Substitutions in a minibinder against a Streptomyces 3'-5' exonuclease

The target is a 3'-5' exonuclease, or possibly one domain of it, from an unclassified Streptomyces.

Target sequence: MCVINIQTTGLHHPRAIHIAVCTPDSVLLNTLINPRQQIEPAATRLHRHTRYTLRNAPVFGDVCPLLADTLQGRRCVTYNLPFTRHVLHHELTRLSRHRQFAAEWADAMPVVAHWTGLWSARHGTYRNQRLDGPHEARSKCEALIHKLNQLSTTG

Starting binder: MTEEEKQFKKMSKKELVETFRKYVKNYPKAKKRLDKLAKRVEKGDKKVDKELLEFYKMLQKDLLIFA

Here is the predicted structure of the unmutated complex.
Amino acid sequence: MCVINIQTTGLHHPRAIHIAVCTPDSVLLNTLINPRQQIEPAATRLHRHTRYTLRNAPVFGDVCPLLADTLQGRRCVTYNLPFTRHVLHHELTRLSRHRQFAAEWADAMPVVAHWTGLWSARHGTYRNQRLDGPHEARSKCEALIHKLNQLSTTG
Amino acid sequence: MTEEEKQFKKMSKKELVETFRKYVKNYPKAKKRLDKLAKRVEKGDKKVDKELLEFYKMLQKDLLIFA
Repeated sequence: MCVINIQTTGLHHPRAIHIAVCTPDSVLLNTLINPRQQIEPAATRLHRHTRYTLRNAPVFGDVCPLLADTLQGRRCVTYNLPFTRHVLHHELTRLSRHRQFAAEWADAMPVVAHWTGLWSARHGTYRNQRLDGPHEARSKCEALIHKLNQLSTTG
Repeated sequence: MTEEEKQFKKMSKKELVETFRKYVKNYPKAKKRLDKLAKRVEKGDKKVDKELLEFYKMLQKDLLIFA
């Protein structure tokens, strides 16, 4: 099992700018990515990256084979799977690759929301909880691993 | 006008709605709100831009769609 976090250019036509894949014991992948695209100001306010800070990072196509090897055959937990899968699908489509990554995906966000138990009448769902730590992919992986440990020890 | 507002005005609103649908599939009330906004976009309602920007902010701040 591993966890993944992806920081991106934003919500609109998102591209990856930072990918980390971790286990409780190791960092399997941690790389910045040059998105070759404008970054939404809201995204930069969170992760502090710009086109300039990422100008010398590898492009997604350079990282893709290593990411595929890293994810293959693993149960991979992320925090907000619809967004994460959309980003990865968009990147693969840009490379003209139609085969998805061979991982068994799971989403911790709705599990954490239900476990916390704070109902939102406005949204008709349990409130999503913010993971601790900065908007930095490795830190978010560590925060997710800590949260998953909390779930396993209390329930 | 903020930089976010300037960039948002340049974006295709039809494309934004299609993208937002992907993010709110599991949020019934947000989906209903988006459906109403989508109809206004199809009718060319120019006043919808402000409400779409507020929807974008809600995705970020309330639903935490950014990972």

All structures and changes in binding are computed predictions, and none has been checked by measurement.

Round 1. Of the starting design and the F66->I, A67->P variant, the better predicted binder is the variant. At the binder's C-terminal tail, F66 lies against target G10, L11 and L46, whereas I66 keeps only L11. A67 hardly reaches the target, but P67 rests on target F83. Proline may stiffen the tail, though with binder L16 and Y23 also losing contacts, the gain is not fully explained. Both substitutions carry forward.

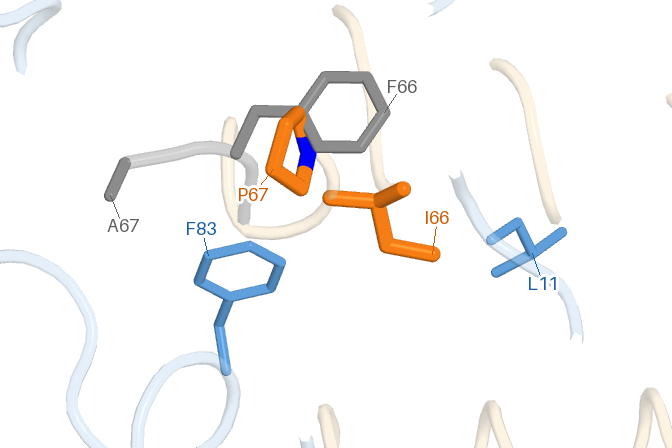
F66->I and A67->P by target L11 and F83, with old side chains gray, new ones orange and target residues blue. The close-ups each come from a single predicted structure, whose polar contacts are dashed; the text counts only contacts that most of the models share.

Round 2. Together, E3->D, E4->A, L64->Y and I65->V render the binder much less potent in predicted binding. In helix 1, the salt bridge to target R45 passes from E4 to D3. In the tail, Y64 and V65 keep their predecessors' contacts, but I66 leaves target L11. These modest changes do not clearly account for the drop.

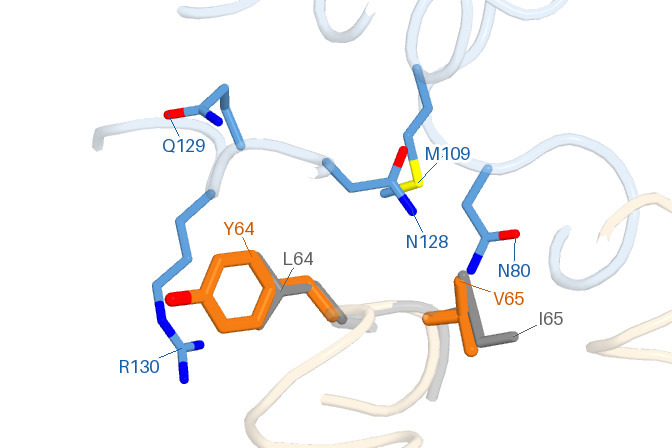
L64->Y and I65->V near target N80 and N128 to R130.

Round 3. Predicted affinity with E3->I, E4->N, Q7->K and D62->Y is severely compromised. The variant has no reliable placement on the target. It gives up the salt bridges from E4 to target R45 and from D62, in helix 4, to target R122, suggesting that acids suit these arginines.

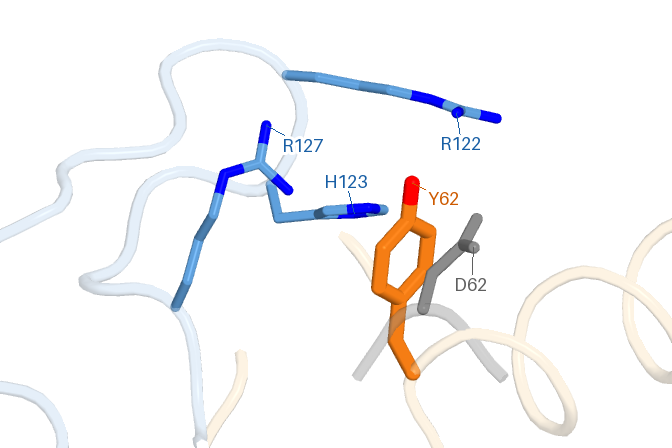
D62->Y overlaid on the earlier pose, near target R122, H123 and R127.

Round 4. With E15->S and L63->S introduced, predicted affinity falls sharply. S15, in helix 2, hydrogen-bonds to target H12 and now H13. S63 bonds to target R130 but loses leucine's packing on target H123 and its backbone bond to N128. The new polar contacts may be a poor exchange for that nonpolar cover.

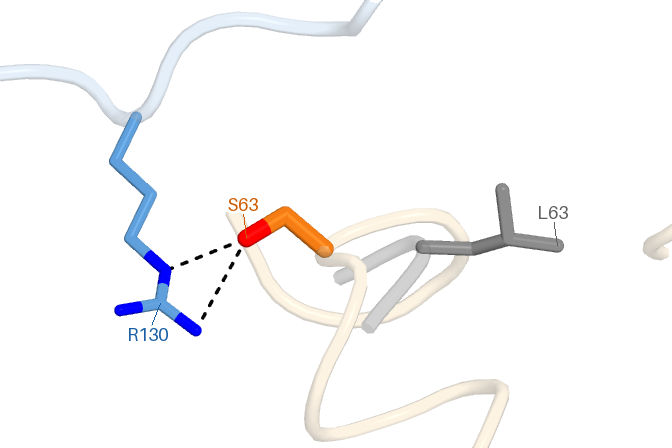
L63->S beside target R130.

Round 5. Between the running best and the Y27->G, M58->Q variant, the prediction strongly favors the running best. No dependable pose emerges. Glycine removes a loop tyrosine that lies on target T125 and hydrogen-bonds to N128, while glutamine puts a polar group where M58 meets target H123. Either could be costly.

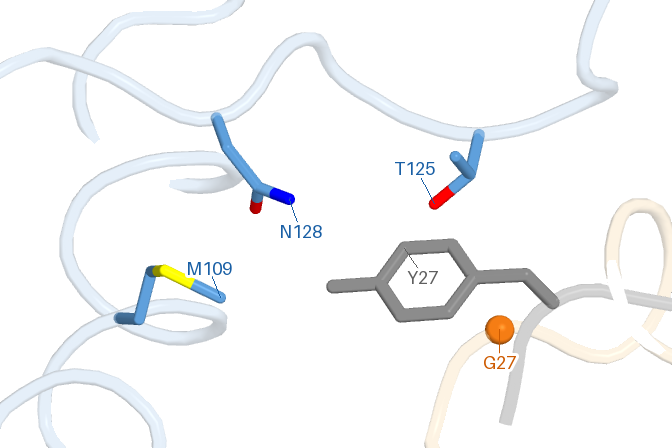
Y27->G near target M109, T125 and N128.

Round 6. E15->L with Y27->F makes the binder a far weaker predicted partner, again without a trustworthy pose. Neither new side chain can make the old hydrogen bond, from E15 to target H12 or from Y27 to target N128. A ring alone may not suffice at position 27.

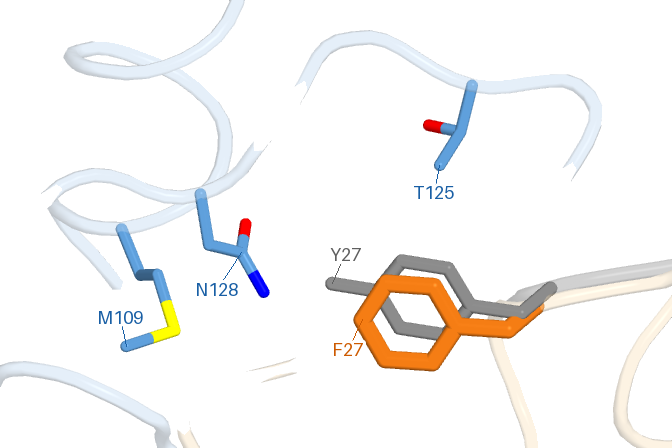
Y27->F near target M109, T125 and N128.

Round 7. For Y56->F and M58->R, both in helix 4, expected affinity is badly compromised and the pose is uncertain. Y56, which sits on target L11, loses its hydroxyl. Arginine replaces the methionine on target H123, bringing positive charge near target R122, where repulsion is plausible.

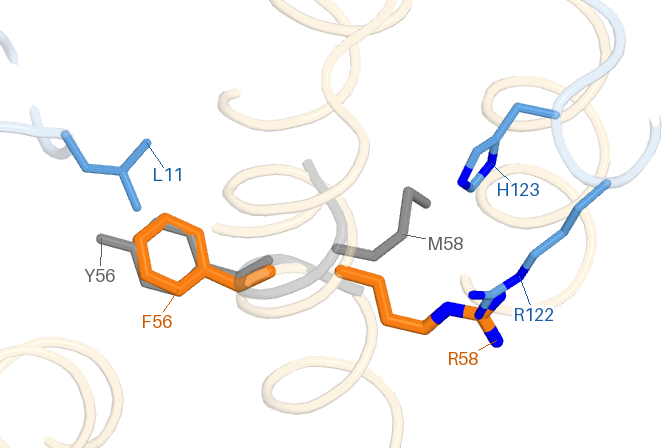
Y56->F and M58->R overlaid on the earlier pose, near target L11, R122 and H123.

Round 8. Once Y27->F, K61->R, I65->M and I66->N are introduced, modelled affinity falls. The binder docks differently. F27 touches target M109 and N128 without the hydrogen bond, and R61 finds no stable partner. M65 moves from target N80 to L46, R130 and H135, while N66 leaves target L11 for Y79, R130 and the L131 backbone. A polar residue at 66 may help dislodge the tail.

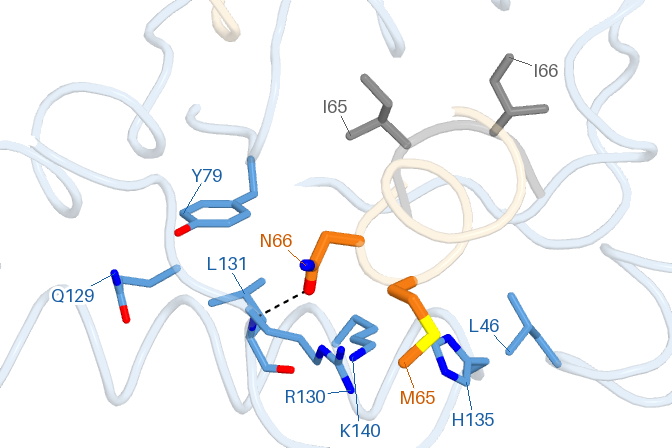
I65->M and I66->N near target L46, Y79, R130, L131 and H135.

Round 9. Of the running best and the L64->Y, P67->A variant, the stronger predicted binder is by far the running best. A67 gives up proline's contact with target F83. Y64 still lies along target N128, Q129 and R130, but it features in the large loss of round 2 as well, so the bulky ring may fit poorly there.

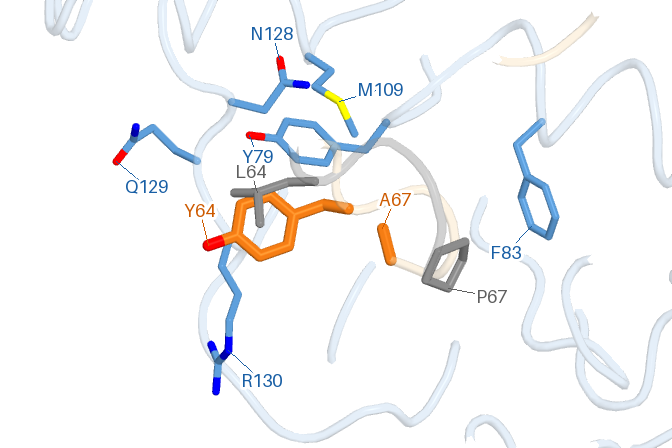
L64->Y and P67->A near target Y79, F83 and N128 to R130.

Round 10. E4->H and K29->S leave the binder much less potent in predicted binding, with no credible pose. Histidine cannot replace E4's salt bridge to target R45. In helix 3, K29 runs along target H123 and G124 and bonds to the A121 backbone, a reach serine probably lacks.

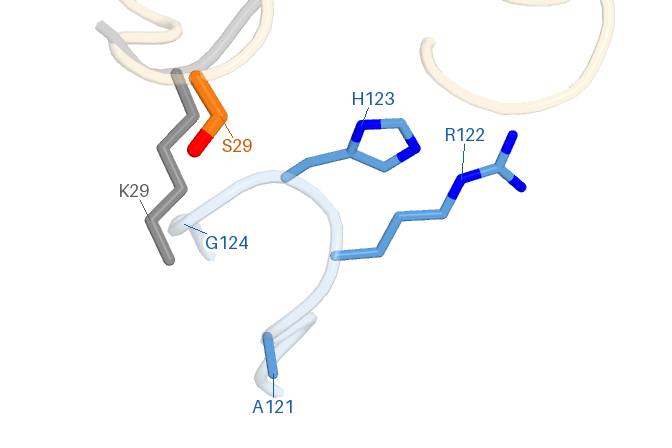
K29->S beside target A121 to G124.

Round 11. Predicted affinity for T19->D and K22->Y, both in helix 2, is improved. T19 only grazes the target, whereas D19 hydrogen-bonds to target H12, H86 and the H13 backbone. Y22 rests on target H86, as lysine does. The pose shifts, bringing binder L16 onto target H12 and costing the tail contacts with target N80 and L11. A carboxylate among histidines is a likely source of the gain, though Y22 may contribute. Both join the running best.

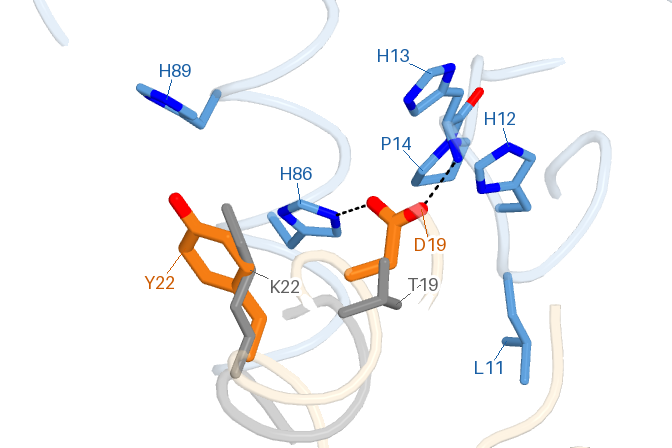
T19->D and K22->Y near target L11, H12, H13 and H86.

Round 12. With K61->D and L64->G in place, computed affinity drops. Position 61 has little contact before or after. Glycine loses leucine's packing along target N128 to R130, and binder I66 comes off target L46, which suggests that L64 helps seat the tail.

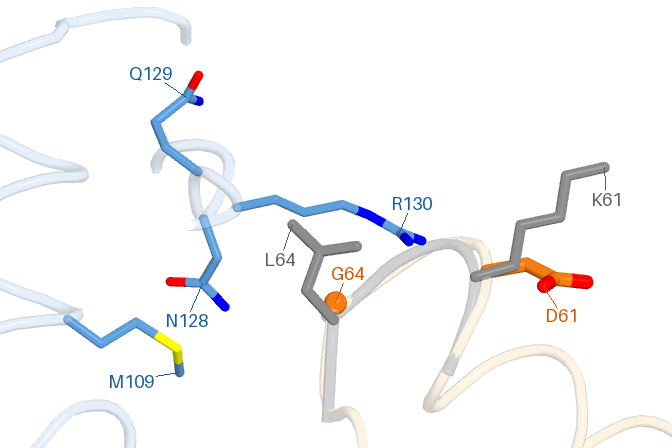
L64->G and K61->D near target M109 and N128 to R130.

Round 13. Against the Q7->H, D19->N variant, the running best is predicted to bind better. H7 extends glutamine's packing on target E40 to P41. N19 keeps the bonds to target H86 and the H13 backbone but loses the one to H12. The nearly identical shape suggests that aspartate's charge matters.

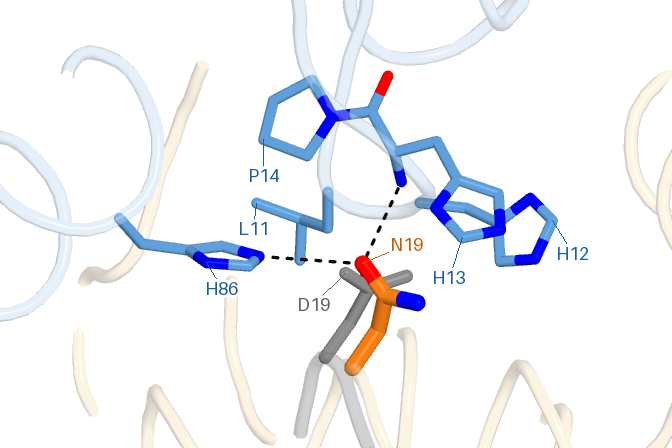
D19->N among target H12, H13 and H86.

Round 14. D19->S and Y23->M render the binder far less potent in predicted binding. S19 retains only the bond to the target's H13 backbone. M23 still touches target L11 and F83, but lacks tyrosine's bond to the L11 backbone and its packing on H86. Both residues thus release target H86, a likely cause of the loss.

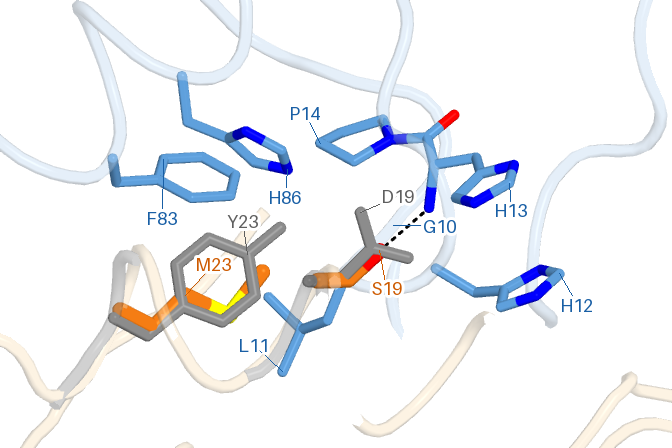
D19->S and Y23->M near target L11, H12, H13, F83 and H86.

Round 15. Expected affinity with E15->Q and P67->G is essentially unaltered. Q15 contacts target H13 just as glutamate does, so charge seems dispensable there. G67 trades proline's packing, now on target G10, A43 and L46, for a backbone bond to R130, while binder I65 and I66 gain contact with target L11 and G10, respectively. Neither substitution is kept.

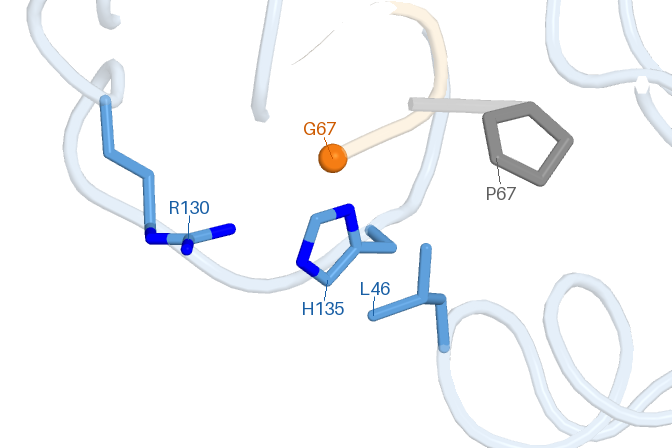
P67->G near target L46, R130 and H135.

Round 16. With Q7->H, M11->V, K43->A and Q60->I introduced, predicted affinity rises. H7 again spans target E40 and P41. V11 stays on target H12 but leaves E40, which binder F8 now touches. I60 replaces glutamine against target L11, plausibly a better nonpolar match, and position 43 makes no lasting contact in either form. No single substitution can be credited, but H7's presence here makes D19->N the likelier cost in round 13. All four carry forward.

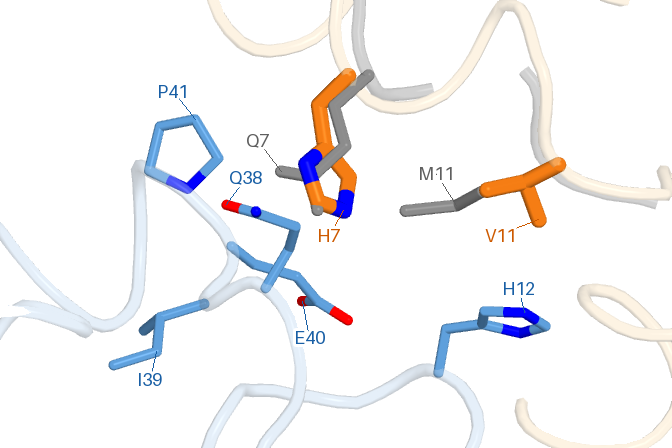
Q7->H and M11->V near target H12, E40 and P41.

Round 17. Of the running best and the D19->E, Y56->F variant, the running best is the far better predicted binder. The variant docks elsewhere, with E19 on target P110 and H114 and F56 on target W115. Glutamate may be too long for aspartate's site among the histidines, and phenylalanine cannot make Y56's hydrogen bond to target E40. Y56->F also accompanies the large loss in round 7.

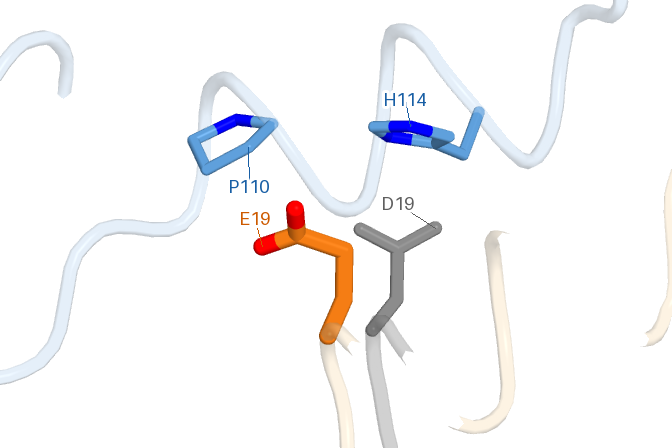
D19->E near target P110 and H114.

Round 18. E3->R, L16->Q, P28->L and L64->V make the binder much weaker in predicted binding, and no convincing pose is found. R3 puts a like charge where E3 pairs with target R45. Q16 replaces a leucine on target H12, and V64 shortens the side chain along target N128 to R130. P28 only brushes target T125, so its role may be to shape the start of helix 3.

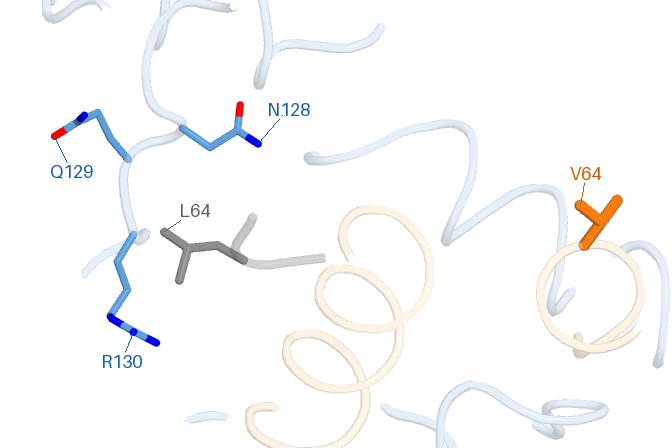
L64->V overlaid on the earlier pose, beside target N128 to R130.

The best design overall comes from round 16. It is predicted to bind far better than the start, through a confidently modelled interface, and carries Q7->H, M11->V, T19->D, K22->Y, K43->A, Q60->I, F66->I and A67->P.

Final binder: MTEEEKHFKKVSKKELVEDFRYYVKNYPKAKKRLDKLAKRVEAGDKKVDKELLEFYKMLIKDLLIIP

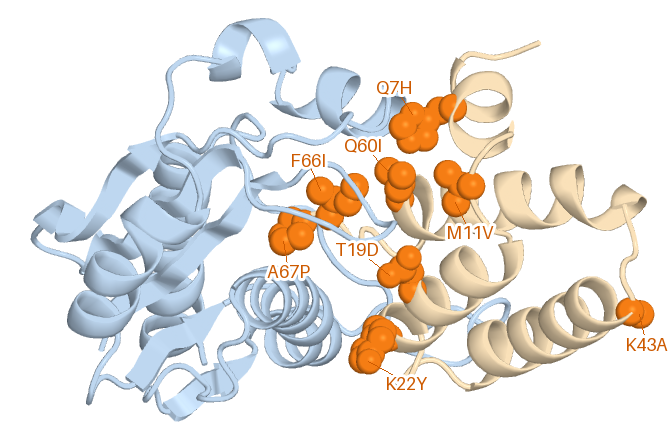
The final complex, with the target pale blue, the binder pale orange and the changed side chains as orange spheres.

The predictions favor a binder that surrounds target L11 with aromatic and aliphatic side chains, here Y23, Y56, L59, I60 and I66, and places a short acid, D19, between target H12 and H86. They favor tyrosines at binder positions 23, 27 and 56, which both pack and hydrogen-bond, and acids at 3, 4 and 62, facing target R45 and R122. Along the target's loop from A121 to R130, they favor the long K29 and the nonpolar M58, L63 and L64. Binder positions 15 and 67 appear more tolerant.

The predictions argue against neutralizing or lengthening D19, stripping the hydroxyl from Y27 or Y56, resizing L64, putting polar residues at 58, 63 or 66, and bringing positive charge toward the target's arginines. Every round combines substitutions, so each preference for a single position remains an inference.